User: How can a small protein grip a surface where a few nonpolar side chains lie among charged ones, mostly on loops? My target is a bacterial dTDP-3-amino-3,6-dideoxy-alpha-D-galactopyranose 3-N-acetyltransferase.

Target sequence: MIQNPANLVLPTSLFGGGLVLPYLDFQPVLGENVFIAPNASVIGRTTLGDDVSIWFGAVLRGDIAEVRVGRGSNIQDNSVLHVGDDDPCIVGEEVVVGHKVMLHGCTVENGCTIGMGAIILNKAVIGERSVVGAGALVTQETIVPPRSLVLGSPARVKRELTDAELRKIHANFAAKYVKVAANYRRVLG

Starting minibinder: MSKVVKTNTYEIDESQKPAWKKFKERVKKKKWPKGLRPKFEEKGKKLTITILLLTEEEREELEKQ

The two are predicted to dock like this:
């Protein structure tokens, strides 16, 4: 018998049933109204702001460096946030991170939308209110200015987003996920 | 002599300049590992962001400030 049952971290309905695990002396810090779906994992040096939602199968692993997700952001199904030795993974406020996204040691500023299947690599910076297209590959050290449309593999800034596009994106996704997460917390328990 | 790791070149117009100025400051203040530093050059509408790897001597000189 080598495990200490008194230290066993059990899933709770308060977070939707997902795993919240320490790493060494670090444990995740969660704000108000956080949702962590079943089979999602939030590990170690990971900080989630208020109204953050982490969806089914997602993995946030703040072990070597920190992971931070700002207020109102969502990390959708099967997405992974991980870090490098000197490369924290920082997601700002009201960011939409689509399904099956890989964020590795990068910074995604406030109000961005990251299309499903995108990969963003170490030391890249996605400036505020930008859109990264589905399946895009943003290579290391790429610095994307604010309000950019970023597409392709390897990704390139194609143009600035219009005011109409910015209003539509801001209105449609981050706030909607906060409401949907509240429903899931109620249903799951 | 510093080594260029990555060059990012963009064109922006006058309407983008206020957001760009604030963004530039945020990128400068980002924690850059081991001698990596951004360099910004602005010529008209052209913006160039170069990620440099400083020599050990250059890094030590910068850290004195």
């Amino acid at each position: 018998m080598i495990q200490n049952p008194a230290n066993l971290v059990l899933p709770t309905s308060l977070f939707g049933g997902g795993l919240v695990l320490p790493y060494l002396d670090f444990q995740p810090v969660l704000g108000e109204n956080v949702f962590i779906a079943p089979n999602a994992s939030v590990i170690g040096r990971t900080t989630l702001g208020d109204d953050v939602s982490i969806w089914f199968g997602a993995v946030l692993r703040g072990d070597i460096a920190e992971v931070r997700v700002g207020r109102g952001s969502n990390i959708q199904d099967n997405s992974v946030l991980h870090v490098g030795d000197d490369d924290p993974c920082i997601v700002g406020e009201e960011v939409v991170v689509g399904h099956k996204v890989m964020l590795h040691g990068c910074t995604v500023e406030n109000g961005c939308t990251i299309g499903m299947g995108a990969i963003i690599l170490n030391k890249a910076v996605i400036g505020e209110r930008s859109v990264v297209g589905a399946g895009a590959l943003v290579t290391q050290e790429t610095i994307v200015p604010p309000r950019s449309l970023v597409l392709g593999s390897p990704a390139r800034v194609k143009r600035e987003l219009t005011d109409a596009e910015l209003r539509k994106i801001h209105a449609n996704f981050a706030a909607k996920y906060v409401k949907v997460a509240a429903n899931y917390r109620r249903v799951l328990g | 002599m510093s080594k260029v790791v990555k060059t990012n070149t963009y064109e922006i117009d006058e309407s983008q300049k206020p957001a760009w100025k604030k963004f530039k400051e945020r990128v400068k203040k980002k924690k850059w590992p081991k001698g990596l530093r951004p360099k910004f050059e602005e010529k008209g509408k052209k913006l160039t962001i170069t990620i440099l790897l400083l020599t050990e001597e250059e890094r030590e000189e910068l850290e004195k400030q």

Advisor: It has to cover nonpolar groups while leaving nearby charges with either water or a partner. Here that means target I143, P145 and P146, amid glutamates such as E109, E141 and E160. The binder has 65 residues, so any higher number belongs to the target. All the structures and binding outcomes we discuss are computed, not measured.

User: Binder I51, on the third strand, rests against target E141 and I143. Is I51L tolerated without loss of affinity?

Advisor: Yes, and predicted affinity even improves. Leucine touches the same residues, while binder V27 gains contact with I143 and N8 draws away from it. Moving the side chain's branch point may let its neighbours settle differently. This variant becomes the working design.

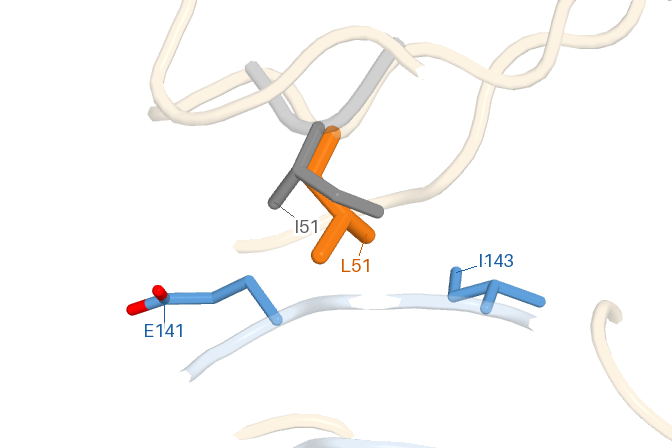
I51L beside target E141 and I143, with the old side chain gray, the new one orange and target residues blue. Each close-up shows one of several predicted models, with close polar atoms joined by dashes; the text follows the consensus of the predictions, so the two can differ.

User: Binder N8, on the first strand, now only grazes target E141, T142 and I143. Does N8Y impair binding?

Advisor: Yes, predicted binding is severely impaired. The variant has no reliable placement on the target, so its contacts are unknown. A tyrosine ring may be too bulky this close to the target loop.

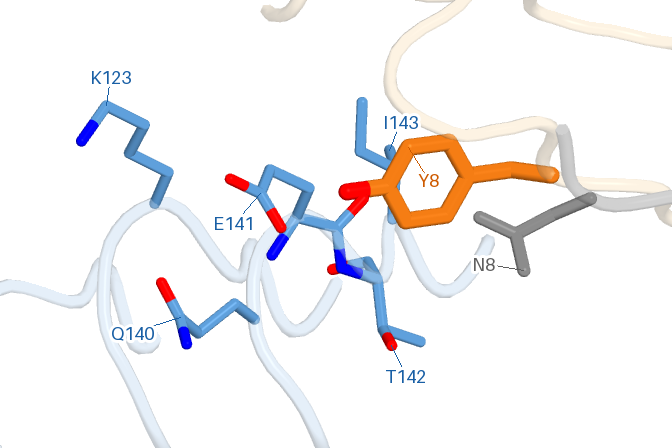
N8Y overlaid on the earlier pose, near target E141, T142 and I143.

User: R26, on the binder's first helix, forms salt bridges with target E109 and E128. How does R26A change affinity?

Advisor: It probably lowers it sharply, and no convincing complex is predicted. Alanine has neither the reach nor the charge to pair with those glutamates, which suggests that the salt bridges help anchor the helix.

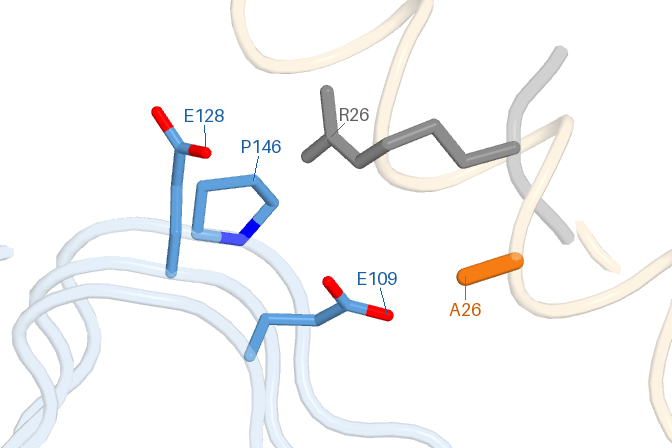
R26A with target E109, E128 and P146.

User: Take the same positions, with N8's faint contacts and R26's salt bridges. Is N8G with R26D tolerated without loss of affinity?

Advisor: No, much of the predicted affinity is lost, along with any clear binding orientation. Aspartate would face two like charges, and glycine may loosen the strand. Either could contribute.

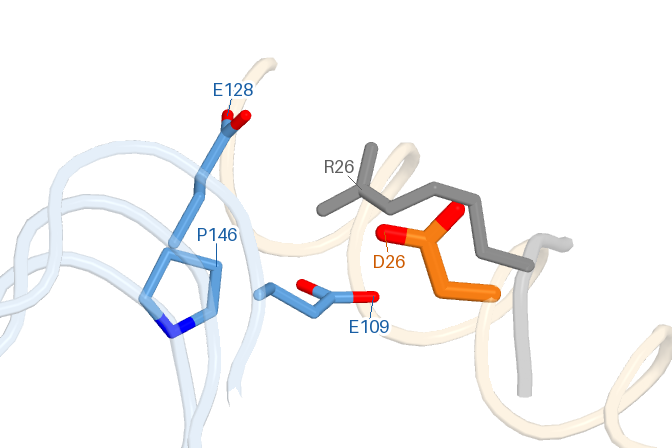
R26D overlaid on the earlier pose, near target E109, E128 and P146.

User: Binder L36, on the second strand, lies against target K123. Does L36R impair binding?

Advisor: Yes, binding is expected to be far weaker, and the binder's position becomes uncertain. Leucine can lie along the hydrocarbon part of lysine, whereas arginine brings a positive charge that probably repels it.

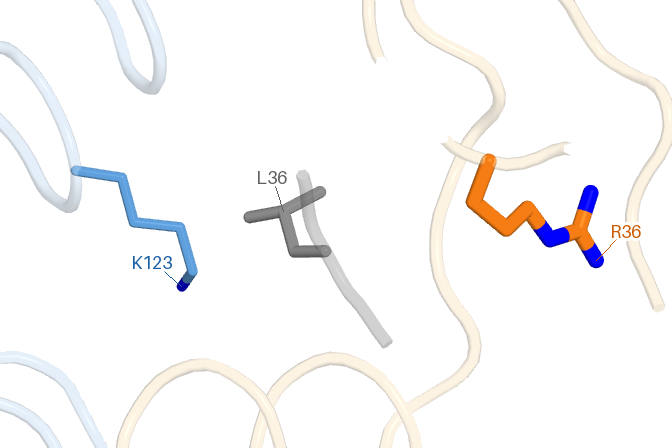
L36R overlaid on the earlier pose, beside target K123.

User: Binder D13 sits in a loop near the like charge of target E160, and N8 skims E141 through I143. How does N8W with D13H change affinity?

Advisor: It probably lowers it greatly, with no dependable complex predicted. Tryptophan may crowd the target loop, as suspected for tyrosine. Any benefit from removing the aspartate's charge cannot be seen in this pair.

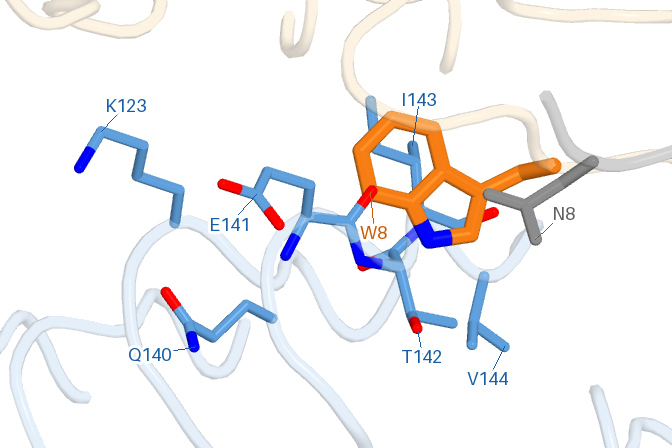
N8W overlaid on the earlier pose, near target K123 and Q140 through V144.

User: Y10, on the binder's first strand, hydrogen-bonds to the backbone of target I143 and contacts I143, P145 and V157. Is Y10N tolerated together with N8Q at its lightly engaged neighbour?

Advisor: No, predicted affinity falls steeply. Q8 now touches I143 and bonds to its backbone, but N10 keeps only P145 and V157. Binder I12 also loses P145, and L51 loses I143. The new hydrogen bond apparently cannot make up for the lost ring and packing, though the mutations are not tested separately.

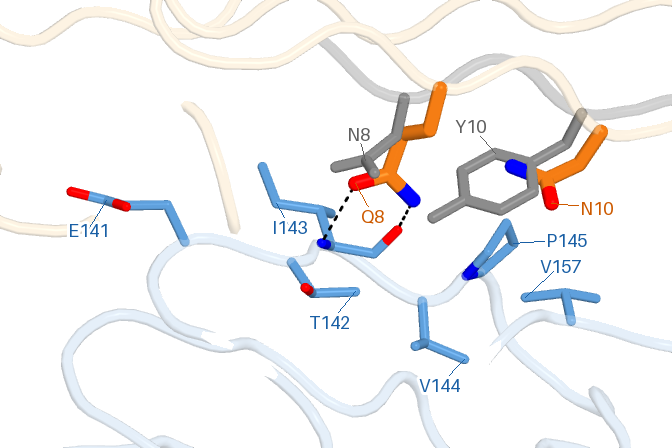
Y10N and N8Q with target I143, P145 and V157.

User: Binder A19, on the first helix, just brushes target P146, while D13 remains near E160. Does D13M with A19V impair binding?

Advisor: Yes, modelled binding is much worse. V19 reaches target E128 and P146, and M13 hardly meets E160. The binder shifts, losing the contacts of I12 with P145 and L51 with I143. Valine may wedge the helix out of place, but D13M could share the blame.

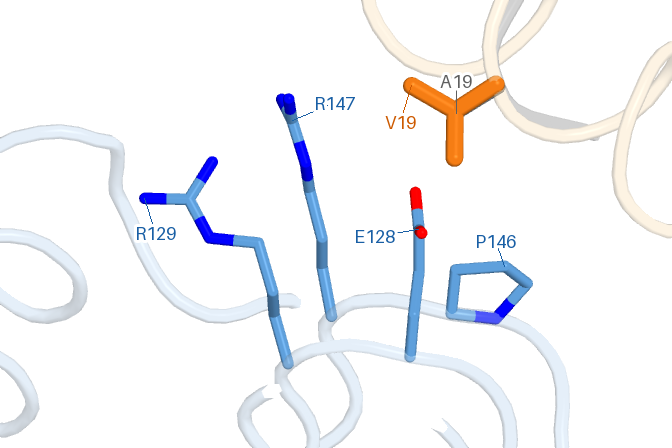
A19V with target E128, R129, P146 and R147.

User: F23, on that helix, nestles among target E109, V125, G127 and I143 through P146. How does F23R change affinity?

Advisor: It probably lowers it drastically, and the prediction settles on no trustworthy arrangement. This patch is largely nonpolar, so it would offer little return for stripping water from arginine, even with E109 nearby.

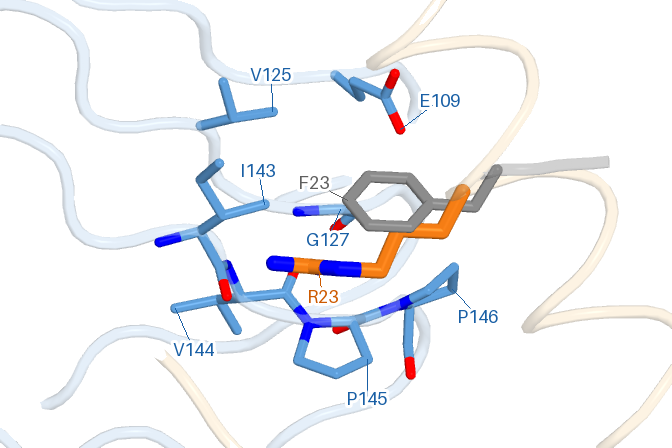
F23R overlaid on the earlier pose, among target E109, V125, G127 and I143 through P146.

User: Is F23V, facing that same patch, tolerated without loss of affinity?

Advisor: No, the predicted loss is again large, with no well-defined complex. Being nonpolar seems insufficient, as valine cannot span the surface that the ring covers and is also less suited to a helix.

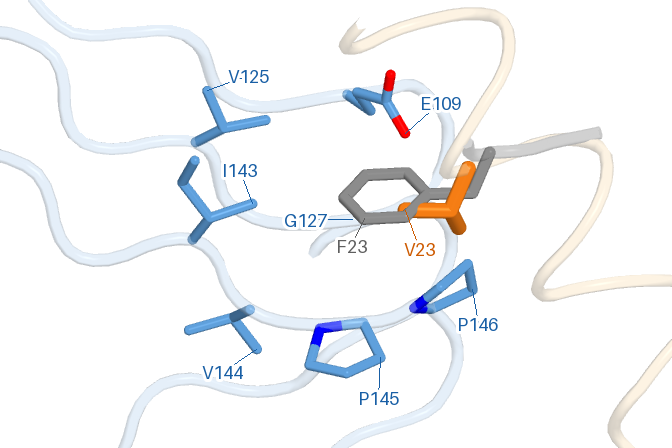
F23V overlaid on the earlier pose, among target E109, V125, G127 and I143 through P146.

User: Binder S15, early in the first helix, scarcely reaches target E160, while R26 pairs with E109 and E128. Does S15R with R26Y impair binding?

Advisor: Yes, predicted binding suffers badly, and the binder cannot be placed with confidence. Tyrosine cannot form the salt bridges, a likely cause given R26A. The effect of S15R alone is unknown.

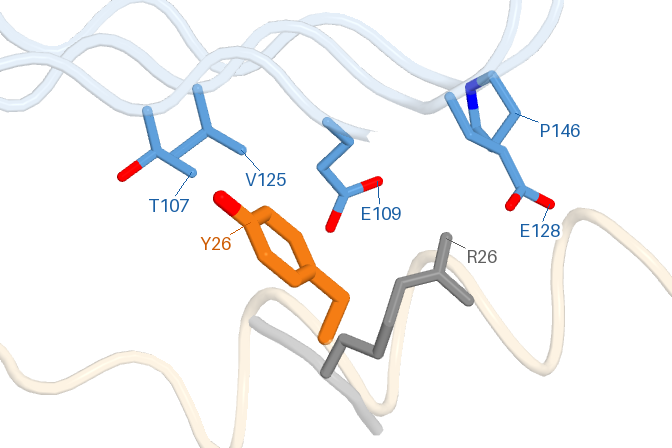
R26Y overlaid on the earlier pose, near target E109, V125 and E128.

User: Binder Q16, on the first helix, touches and hydrogen-bonds to target E160, and L36 contacts K123. How does Q16M with L36Y change affinity?

Advisor: It probably raises it, according to the prediction. M16 gives up the hydrogen bond but lies against target P146, R147 and E160, and Y36 stays on K123. Binder I12 loses P145 and L51 loses I143, so those contacts appear dispensable. Methionine's wider packing or tyrosine's ring against the lysine could explain the gain. Both mutations join I51L in the working design.

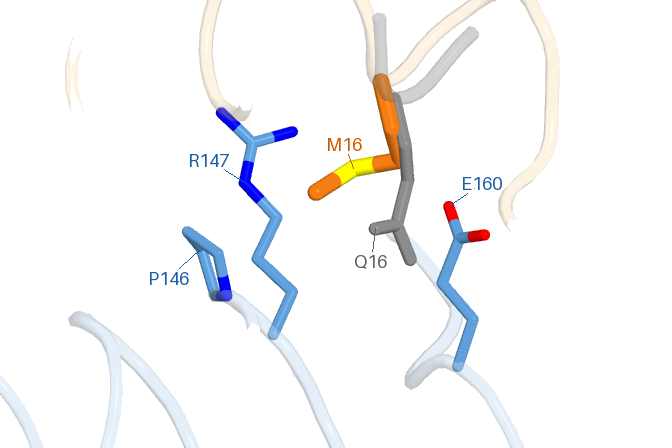
Q16M with target P146, R147 and E160.

User: Binder L51 now contacts only target E141. Is L51V tolerated without loss of affinity?

Advisor: Yes, with predicted affinity about unchanged. V51 touches E141 and I143, and binder N8 gains contacts with T142 and I143, including a hydrogen bond to the I143 backbone. Binder W32 loses I143, however, so the changes may cancel. The working design keeps leucine.

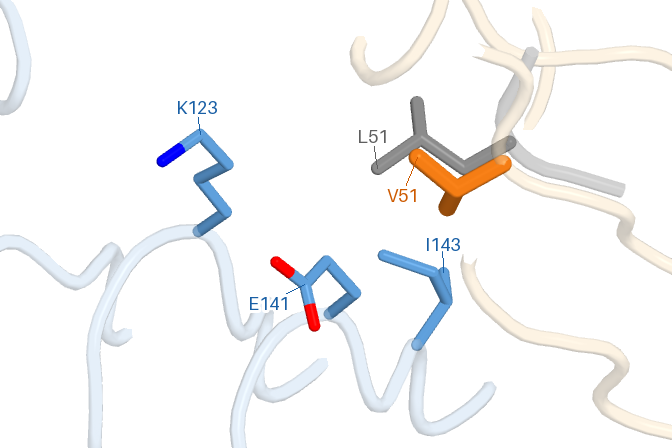
L51V with target K123, E141 and I143.

User: Binder F23 covers the patch around target V125 and P145, and Y36 lies on K123. Does F23K with Y36L impair binding?

Advisor: Yes, computed binding is far poorer, with no credible bound arrangement. Leucine at 36 is compatible with the earlier complexes, so the likelier cause is the charged lysine replacing the ring at 23.

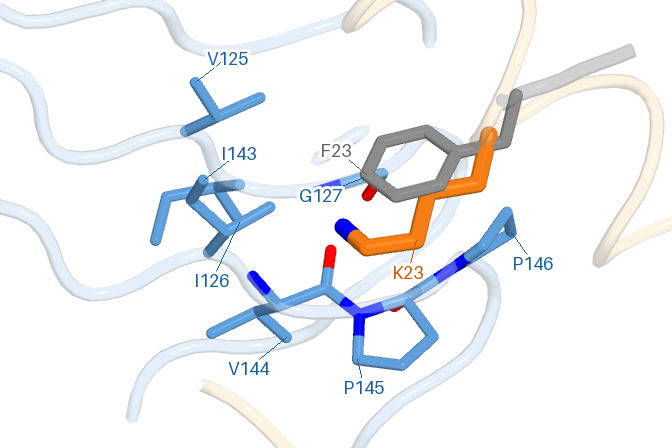
F23K overlaid on the earlier pose, near target V125 through G127 and I143 through P146.

User: K6, on the binder's first strand, hydrogen-bonds to target T139, T142 and the backbone of Q140, and leans on E141. How does K6L change affinity?

Advisor: It probably lowers it a great deal, and the predicted placement is unreliable. Leucine's side chain cannot donate hydrogen bonds, so it presumably leaves this polar turn without a partner.

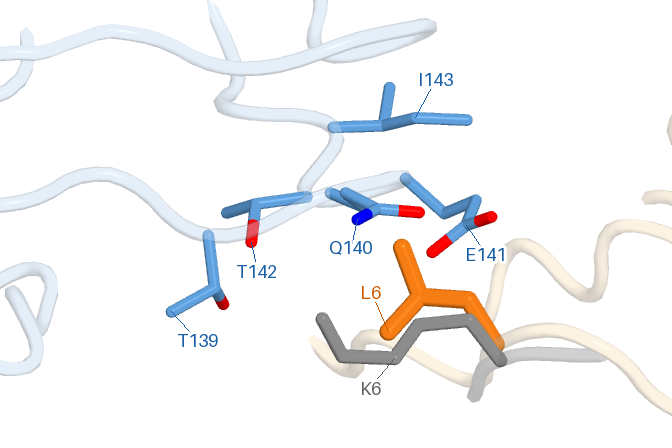
K6L overlaid on the earlier pose, beside target T139 through I143.

User: Binder M16 lies across target P146, R147 and E160. Is M16A tolerated without loss of affinity?

Advisor: No, predicted affinity drops, though less severely than with K6L. Alanine retains only a glancing contact with E160. This suggests that methionine's reach is useful, without showing how it compares with glutamine alone. The working design keeps M16.

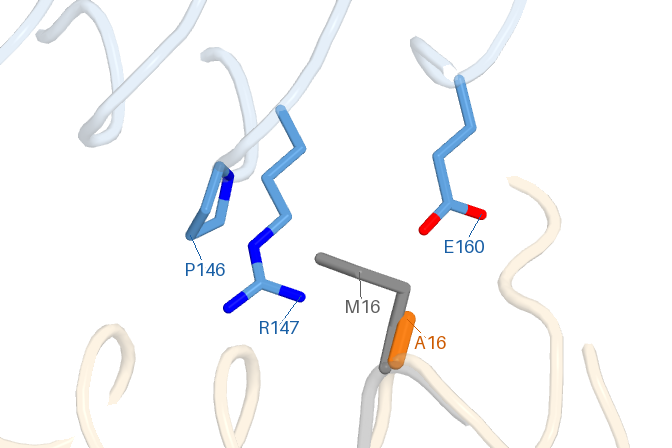
M16A with target P146, R147 and E160.

User: Which design comes out best overall?

Advisor: The one carrying Q16M, L36Y and I51L. It is predicted to bind better than the starting design, and its interface is modelled with confidence.

Final sequence: MSKVVKTNTYEIDESMKPAWKKFKERVKKKKWPKGYRPKFEEKGKKLTITLLLLTEEEREELEKQ

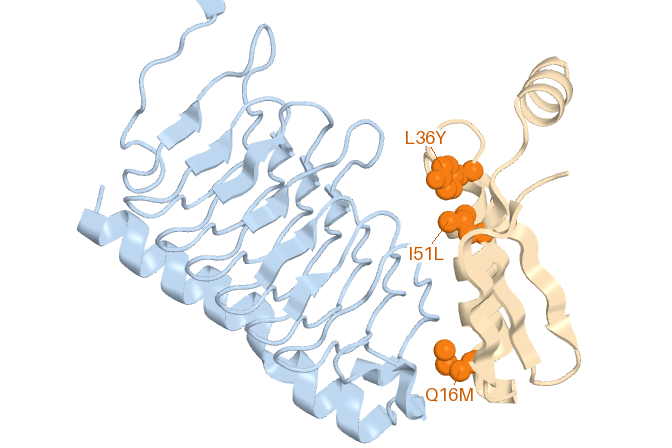
The whole final complex, with the target pale blue, the binder pale orange and the side chains changed by Q16M, L36Y and I51L as orange spheres.

User: What does this target want from a binder?

Advisor: The predictions favor a large nonpolar ring at binder position 23, covering target V125 and I143 through P146, with polar anchors around it. Arginine at 26 pairs with target E109 and E128, and lysine at 6 donates hydrogen bonds to T139, Q140 and T142. Tyrosine at 10 also looks worth keeping for its packing and its bond to the I143 backbone, though that evidence comes from a double mutation.

Around these, they favor a long nonpolar side chain at 16, an uncharged one such as tyrosine or leucine at 36, and leucine or valine at 51. They argue against charging or shrinking 23, removing the positive side chains at 6 or 26, facing target K123 with arginine, and placing a bulky ring at 8. Added bulk at 19 is also suspect, with less certainty.